The site on this DUF1491 family protein posed a mixed chemical problem: hydrophobic side chains on its strands and helices lay among lysines, arginine and acidic residues. A binder had to cover the nonpolar surface without stranding charged groups away from water or a partner. The binder here was an antibody Fv, numbered sequentially along each chain. All structures and effects on binding were computational predictions, not measurements.

Target sequence: MGARLKTGLWVRAVLRRISSDGTSAMVLKKGDEDAGAVLIVLTDRSGGTGVLREDGNGWARVDATDPAGVDAYLERQKKYDPDLWIIELEMRDVSQPIERTLGSRRLDLDEEA

Starting Fv: VH: QVQLVQSGAEVKKPGASVKVSCKASGYTITGYYSHWVRQAPGQGLEWMGWIDTSDGETNYAQKVQGRVTMTADTSTSTAYMDLRSLRSDDTAVYYCARSWDKTGMYVWGQGTTVTVSS VL: DIVMTQTPLSLSVTPGQPASISCKSSQSLVDSDGDDALYWYLQKPGQPPQLLIYEADLRASGVPDRFSGSGSGTDFTLKISRVEAEDVGIYYCMQSLQVPFTFGQGTKVEIK

Predicted complex (target, then binder):
Amino acid sequence: MGARLKTGLWVRAVLRRISSDGTSAMVLKKGDEDAGAVLIVLTDRSGGTGVLREDGNGWARVDATDPAGVDAYLERQKKYDPDLWIIELEMRDVSQPIERTLGSRRLDLDEEA
Amino acid sequence: QVQLVQSGAEVKKPGASVKVSCKASGYTITGYYSHWVRQAPGQGLEWMGWIDTSDGETNYAQKVQGRVTMTADTSTSTAYMDLRSLRSDDTAVYYCARSWDKTGMYVWGQGTTVTVSS
Amino acid sequence: DIVMTQTPLSLSVTPGQPASISCKSSQSLVDSDGDDALYWYLQKPGQPPQLLIYEADLRASGVPDRFSGSGSGTDFTLKISRVEAEDVGIYYCMQSLQVPFTFGQGTKVEIK
């Protein structure tokens, strides 16, 4: 019952579902279709940046919030994990929560039950 | 948002060289492919090659092989395309563009007009 | 080289009406991951190209949902459900399965 969607399927589902006030999404780097980990890069039009990483069944914000810090973090993660997916979300305001809209990597059966 | 800003227009004589720069501003993503694509007046788009900024590997279209050198300076987020032995049919707008893996060229510079005339 | 063939080369559309552009490749664009290495670009008058669709059917960031891509293998279609004045320009398909990357000839879309 803790089954996970293949990463590629989950990413495509998120891309189709994320349609809200000022939010859009794009795959910047594809990873492993079956089990690749996912990083979410957050941007807004005022120059805000952020990064989310998977954390258990949810998402945690990384402590890199300026462009140079984000670039350095992404470079390290790509070297560490070549199977990594990187998704960009353009938001109205990166300080606003998006984690619930992204949902869990697990099928929601465990959370709904 | 990433923006790519290219150097200004160039007028050259046949046999000369041109070096076009492409600087990223704002948030950038390291370990990307920097592409160059050109468009002759009234014509379609022609891919010239890419450089993989993670390891410096390049791949050039056969038509320009031997005359082009693509480089990148990751410390300044700037890519360069050096085209040598210019001919009149090199007259075009030259675009830089970036991709990661399978994203395609998702962001493009404004273009640099290079005119080659005697 | 992979040849990319677009039809039509020119399209005149009444505002608010749909438009459809076909792109055919000389060989399959399916890569080792099972994804189609097919992309759609729009070049508006006086502007650089901009990415509309990547991997045949995924919209790039900021692209309105009236644009959709479909197809697989060698036959691909770009659809605009309701053409607006800002959609005027030249549309190109491109393949990135193998170097050199190649573009279709372009389809000019105009408002009549």
């Amino acid at each position: 019952m803790g089954a996970r969607l293949k990463t590629g399927l989950w990413v495509r589902a998120v891309l189709r579902r994320i349609s809200s006030d000022g939010t859009s999404a794009m795959v910047l780097k594809k990873g492993d279709e079956d089990a690749g980990a996912v990083l979410i890069v957050l941007t807004d039009r005022s120059g805000g940046t952020g990064v989310l990483r998977e954390d258990g069944n949810g998402w945690a914000r990384v402590d890199a919030t300026d462009p140079a810090g984000v670039d350095a973090y992404l470079e390290r993660q790509k070297k560490y994990d070549p199977d990594l997916w990187i998704i960009e979300l353009e938001m109205r305001d990166v300080s606003q929560p998006i984690e619930r809209t992204l949902g869990s990597r697990r099928l929601d059966l465990d959370e709904e039950a | 948002q990433v923006q790519l800003v290219q150097s200004g227009a160039e007028v050259k004589k046949p046999g000369a060289s041109v070096k076009v720069s492409c600087k990223a501003s704002g948030y950038t993503i390291t370990g990307y492919y920097s592409h160059w694509v050109r468009q002759a007046p009234g014509q379609g788009l022609e891919w010239m090659g890419w450089i993989d900024t993670s390891d410096g590997e390049t791949n050039y279209a056969q038509k320009v092989q031997g005359r082009v050198t693509m480089t990148a300076d990751t410390s300044t987020s700037t890519a360069y395309m050096d085209l040598r032995s210019l001919r009149s049919d090199d007259t075009a707008v030259y675009y830089c563009a970036r991709s990661w893996d399978k994203t395609g060229m998702y962001v493009w510079g404004q273009g640099t007009t290079v005119t080659v005339s005697s | 080289d992979i040849v990319m063939t677009q039809t039509p080369l020119s399209l005149s559309v009444t505002p608010g009406q749909p438009a459809s552009i076909s792109c055919k490749s000389s060989q399959s664009l399916v890569d080792s991951d099972g994804d189609d290495a097919l992309y759609w670009y729009l070049q508006k008058p006086g502007q650089p190209p901009q990415l509309l669709i990547y991997e045949a059917d995924l919209r790039a960031s900021g692209v309105p949902d009236r644009f959709s891509g479909s197809g697989s293998g060698t036959d691909f279609t770009l659809k605009i459900s309701r053409v607006e004045a800002e959609d005027v320009g030249i549309y190109y398909c491109m393949q990135s399965l193998q170097v050199p990357f190649t573009f279709g000839q372009g389809t000019k879309v105009e408002i009549k």

Round 1 made light-chain L58Y in CDR-L2, where the leucine only grazed target L15. Predicted recognition of the target was poorer in this variant, and leucine stayed. The complex could not be modelled reliably, leaving the cause unclear.

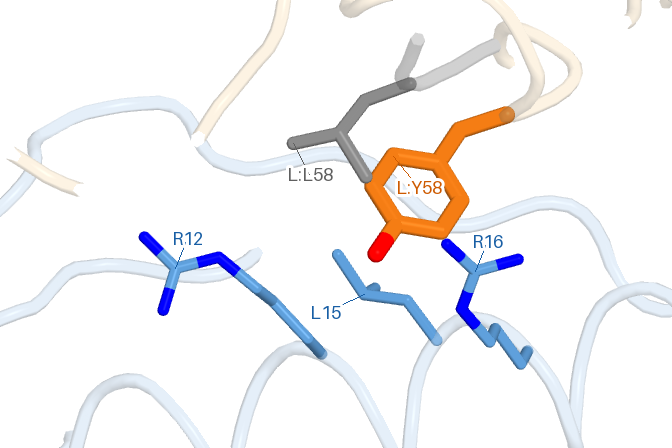
Light-chain L58Y, with the old side chain in gray, the new one in orange and target R12, L15 and R16 in blue. Here and below, any dashes link polar atoms that lie close in one sampled model; the description keeps to bonds found in a majority of the models.

Round 2 made light-chain D35F in CDR-L1. The aspartate formed salt bridges with target R12 and K30, close to the like charge of target E33. With this mutation, predicted affinity slipped, and it was dropped. No dependable pose emerged, but losing the salt bridges probably outweighed any relief from repulsion.

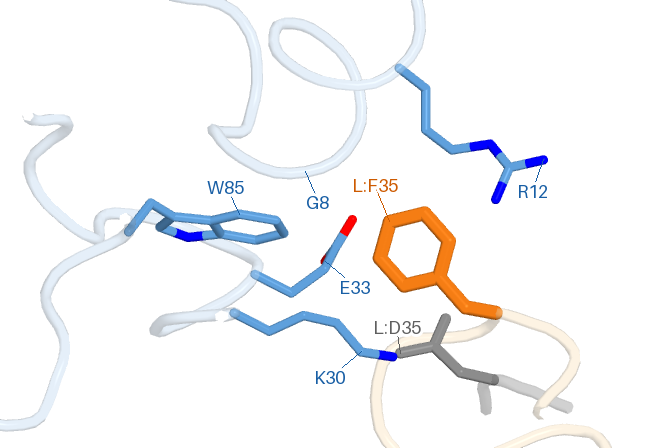
Light-chain D35F with target R12, K30, E33 and W85.

Round 3 made heavy-chain G104Y, at a CDR-H3 glycine with no lasting target contact. The mutation boosted predicted binding and was carried forward. The tyrosine lay against target M26 and hydrogen-bonded to the backbone of target V27, while heavy-chain Y27 gained a hydrogen bond to target E88. The larger residue probably helped by reaching both nonpolar surface and backbone on the strand.

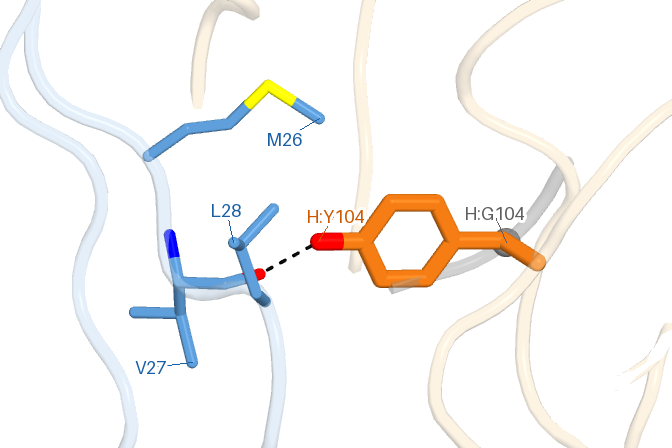
Heavy-chain G104Y with target M26, V27 and L28.

Round 4 made heavy-chain W100S in CDR-H3. The tryptophan nestled against target L28, L74, K78 and I86, and its backbone hydrogen-bonded to that lysine. When serine was introduced into the best design so far, modelled binding was greatly weakened, so tryptophan remained. The variant could not be placed with confidence; serine was presumably too small and polar to cover this hydrophobic patch.

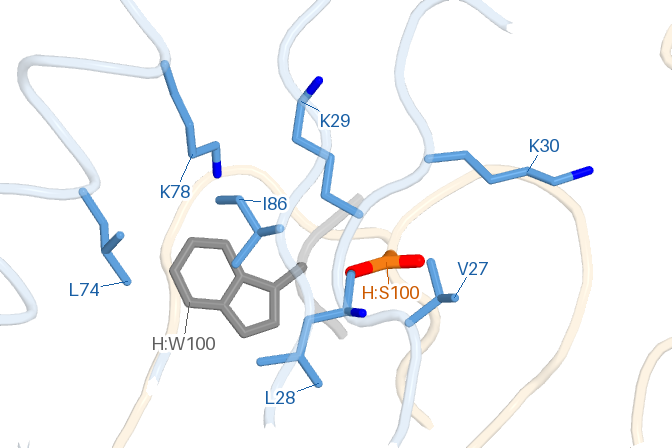
Heavy-chain W100S with target L28, L74, K78 and I86.

Round 5 made light-chain E55W in CDR-L2, where the glutamate rested against target K30 and formed a salt bridge with it. Predicted recognition was far better, and this variant became the best design so far. The tryptophan contacted target V27 and K30, suggesting that covering the valine and the lysine's hydrocarbon stem was worth more than the charge pair. Elsewhere, light-chain S61 gained a hydrogen bond to target E88, and heavy-chain Y27 lost its packing against target T43, T49 and P67.

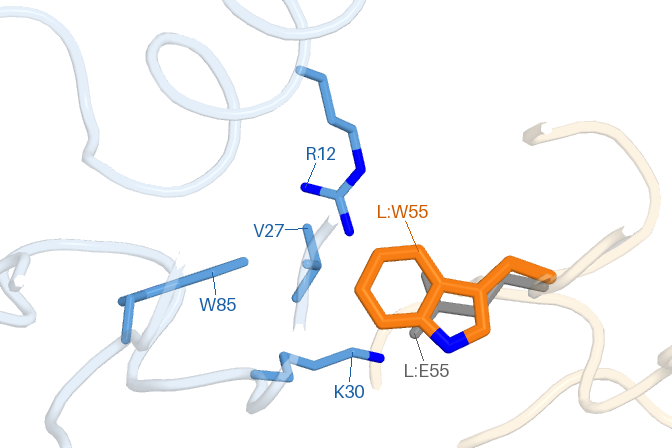
Light-chain E55W with target R12, V27, K30 and W85.

Round 6 made heavy-chain T28S in CDR-H1, where the threonine brushed target P67 and D71. Computed affinity was roughly preserved, and the mutation was not adopted. Serine made the same glancing contacts, so the threonine's methyl group apparently contributed little.

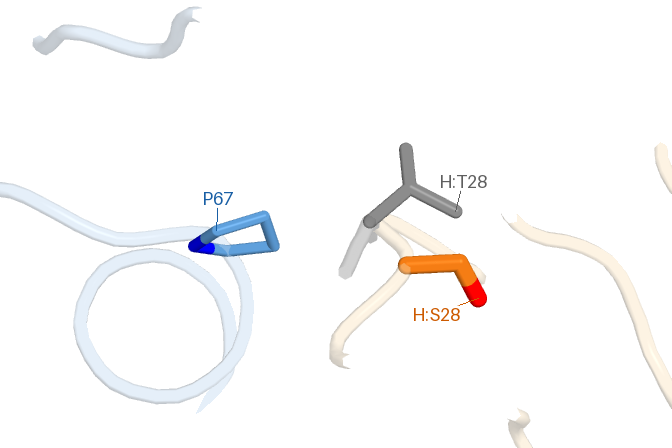
Heavy-chain T28S with target P67.

Round 7 made light-chain Y54S. This framework tyrosine lay across target M26 and V27 and hydrogen-bonded to the valine's backbone. The mutation reduced predicted binding and was set aside. Serine held no steady contact, and the pose shifted: heavy-chain Y104 left target M26, and light-chain D31 and D33 lost their salt bridges to target K30. New contacts, including a salt bridge from light-chain D57 to target R12, apparently did not compensate.

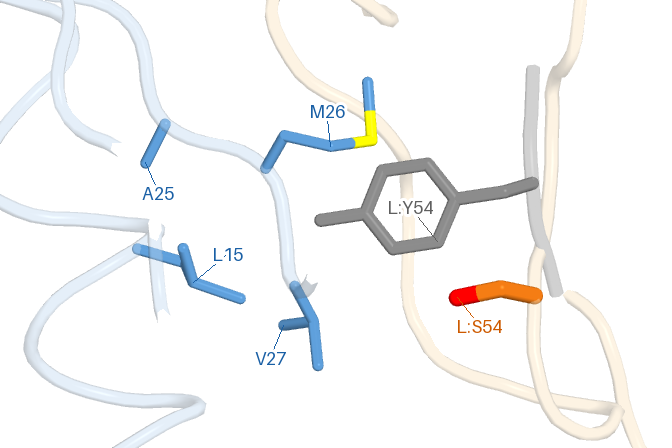
Light-chain Y54S with target L15, A25, M26 and V27.

Round 8 made heavy-chain Y27N in CDR-H1, where the tyrosine by then only skimmed target P67. With asparagine introduced, modelled binding was greatly improved, and the mutation was kept. Asparagine also just skimmed the proline, but heavy-chain I29 now packed against it, and heavy-chain T30 gained backbone and side-chain hydrogen bonds to target D71. Heavy-chain Y104 lost its bond to the target V27 backbone. Removing an underused ring may have let CDR-H1 settle against the helix.

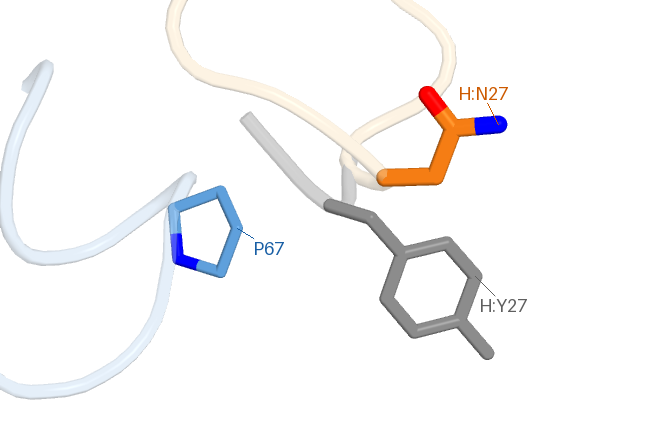
Heavy-chain Y27N with target P67.

Round 9 made heavy-chain I29L, at an isoleucine seated among target T43, P67, V70 and D71. Predicted recognition was far poorer in this variant, and isoleucine stayed. Leucine made only a backbone hydrogen bond to target D71, while heavy-chain T30 and G31 lost their bonds to that aspartate. Since the two side chains are isomers, the fit probably depended on where they branch.

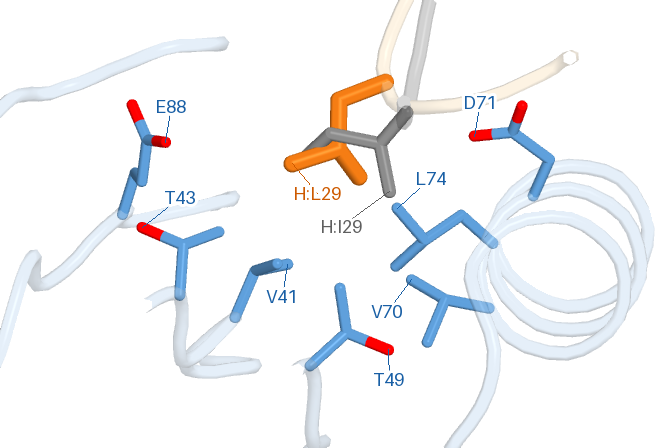
Heavy-chain I29L with target V41, T43, V70 and D71.

Round 10 made heavy-chain T30Q, where threonine hydrogen-bonded to target D71 through both backbone and side chain. Predicted affinity fell, and the mutation was discarded. Glutamine kept only the backbone bond, and heavy-chain G31 lost its own bond to the aspartate. A hydroxyl held close to the backbone likely suited this short gap better than a long, flexible amide.

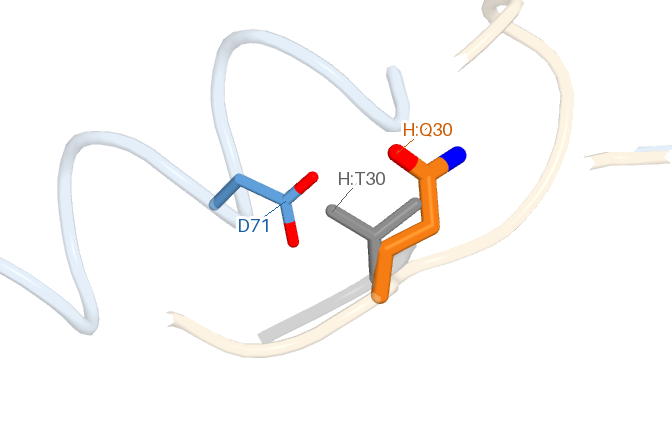
Heavy-chain T30Q with target D71.

Round 11 made light-chain Y54K, at the tyrosine that covered target M26 and V27 and bonded to the strand's backbone. The mutation sharply reduced computed binding and was not kept. No reliable pose was found. Lysine had more reach than serine, but presumably could not replace a flat ring tipped with a hydroxyl.

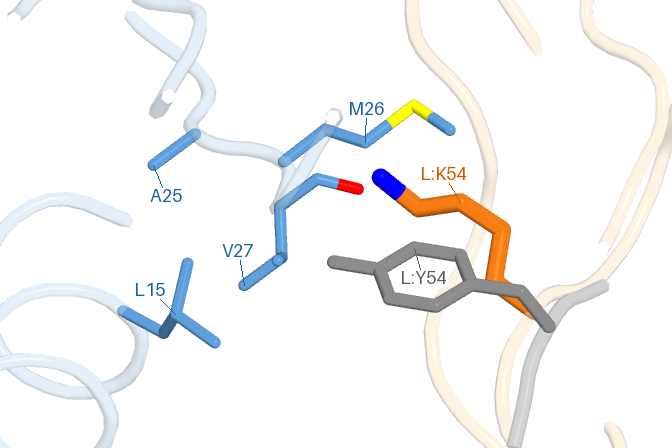
Light-chain Y54K, laid onto the earlier design's pose, with target L15, A25, M26 and V27.

Round 12 made heavy-chain S54K in CDR-H2, where serine sat against target E75 and K79. When lysine was introduced, predicted binding was greatly weakened, so serine remained. The lysine touched only target E75. Despite some new contacts elsewhere, heavy-chain D52 lost its salt bridge to target K78, and heavy-chain Y32 came away from target L74. A long cationic side chain probably fitted poorly beside the target's lysines.

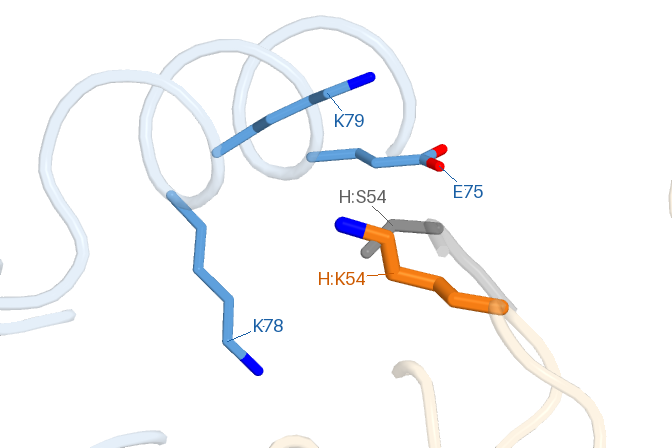
Heavy-chain S54K with target E75, K78 and K79.

Round 13 made light-chain Y54E, again replacing the tyrosine on target M26 and V27. Modelled recognition was far poorer, and tyrosine was retained. Glutamate scarcely reached target V27, and heavy-chain T30 and G31 lost hydrogen bonds to target D71. Since serine and both charges had fared worse, the likely common cause was loss of the ring's packing and its bond to the target backbone.

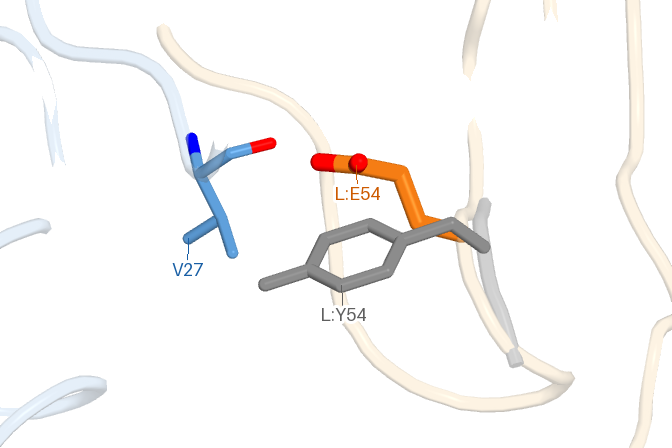
Light-chain Y54E with target V27, the old binder laid onto the new pose.

Round 14 made light-chain A60G in CDR-L2, where alanine leaned on target M26. Expected affinity slipped, and alanine stayed. Glycine hardly touched the methionine, and heavy-chain Y104 lost its packing against target L28, though it regained its bond to the target V27 backbone. The methyl group may have both supplied contact and restrained the loop.

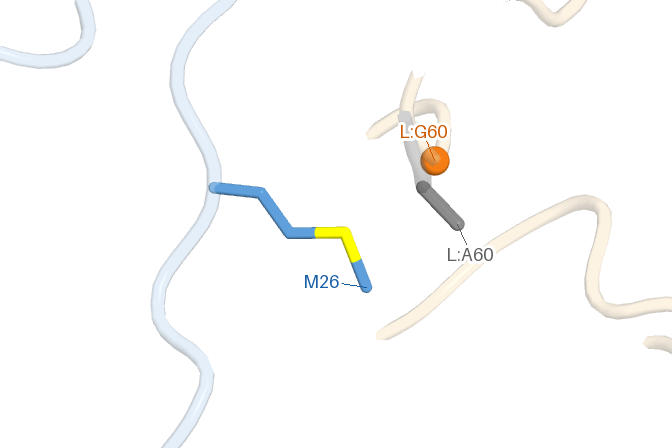
Light-chain A60G with target M26.

Round 15 made light-chain D33N in CDR-L1. The aspartate formed a salt bridge with target K30 while touching the like-charged target E33. The mutation strongly reduced predicted binding and was dropped. Asparagine still touched the glutamate but lost the salt bridge, and heavy-chain contacts with target D71, L74 and K79 also lapsed. Because the shape barely changed, attraction to the lysine probably mattered more than the nearby repulsion.

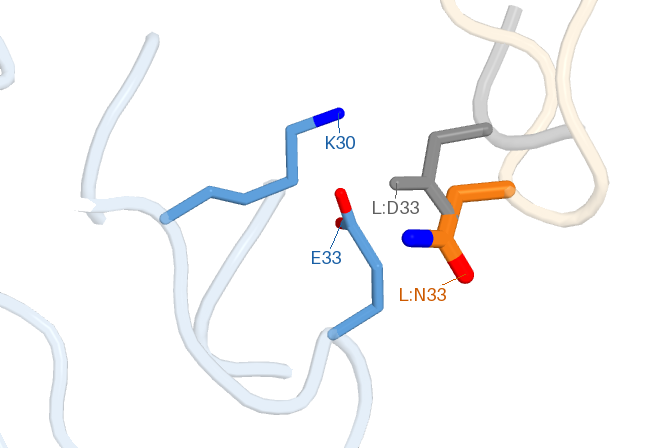
Light-chain D33N with target K30 and E33.

Round 16 made heavy-chain Y104N. By then the tyrosine lay over target M26 and L28 and hydrogen-bonded to the leucine's backbone. With asparagine in the best design so far, computed binding was weakened, and tyrosine stayed. Asparagine made no persistent contact, and heavy-chain packing against target L74 and K79 was lost. Like glycine, it apparently lacked the reach and nonpolar surface to engage the strand.

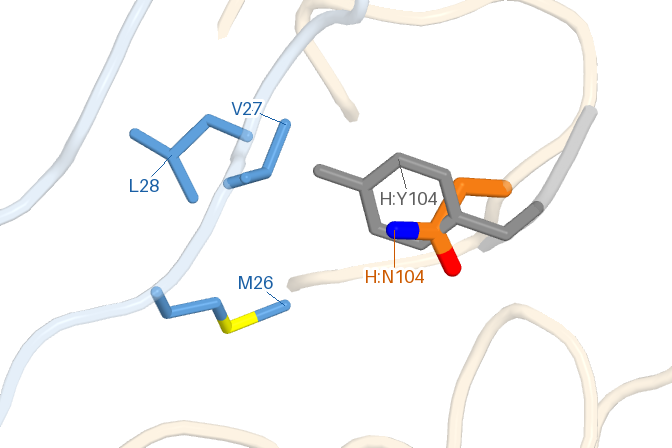
Heavy-chain Y104N with target M26, V27 and L28.

The best design overall combined heavy-chain Y27N/G104Y with light-chain E55W. It was predicted to bind far better than the start, and its interface was modelled with confidence.

Final Fv: VH: QVQLVQSGAEVKKPGASVKVSCKASGNTITGYYSHWVRQAPGQGLEWMGWIDTSDGETNYAQKVQGRVTMTADTSTSTAYMDLRSLRSDDTAVYYCARSWDKTYMYVWGQGTTVTVSS VL: DIVMTQTPLSLSVTPGQPASISCKSSQSLVDSDGDDALYWYLQKPGQPPQLLIYWADLRASGVPDRFSGSGSGTDFTLKISRVEAEDVGIYYCMQSLQVPFTFGQGTKVEIK

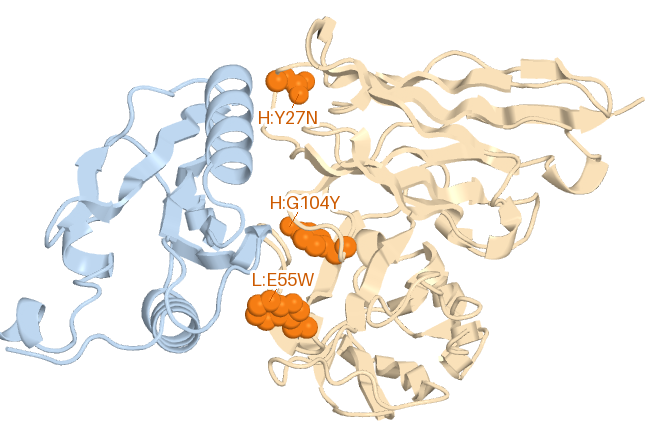
The whole final complex, with the target in pale blue, the binder in pale orange and side chains that differ from the start as orange spheres.

The predictions favored large aromatic residues over the target's hydrophobic strand: light-chain Y54 and heavy-chain Y104 to cover target M26 to L28 and hydrogen-bond to the backbone, light-chain W55 over target V27 and K30, and heavy-chain W100 against target L28, L74 and I86. Light-chain A60 added a small nonpolar contact with target M26. Negative charge was preferred at light-chain D33 and D35, both paired with target K30 and the latter also with target R12, even with target E33 nearby.

Along the helix, the predictions favored compact, closely fitting residues: a beta-branched isoleucine at heavy-chain 29, a short hydrogen-bond donor at heavy-chain 30 for target D71, serine at heavy-chain 54, and asparagine over tyrosine at heavy-chain 27. Heavy-chain 28 accepted either threonine or serine. The changes to avoid, by these predictions, were replacing the central aromatics with small or charged residues, neutralizing those light-chain aspartates, placing lysine beside target K78 and K79, and enlarging light-chain L58 to tyrosine.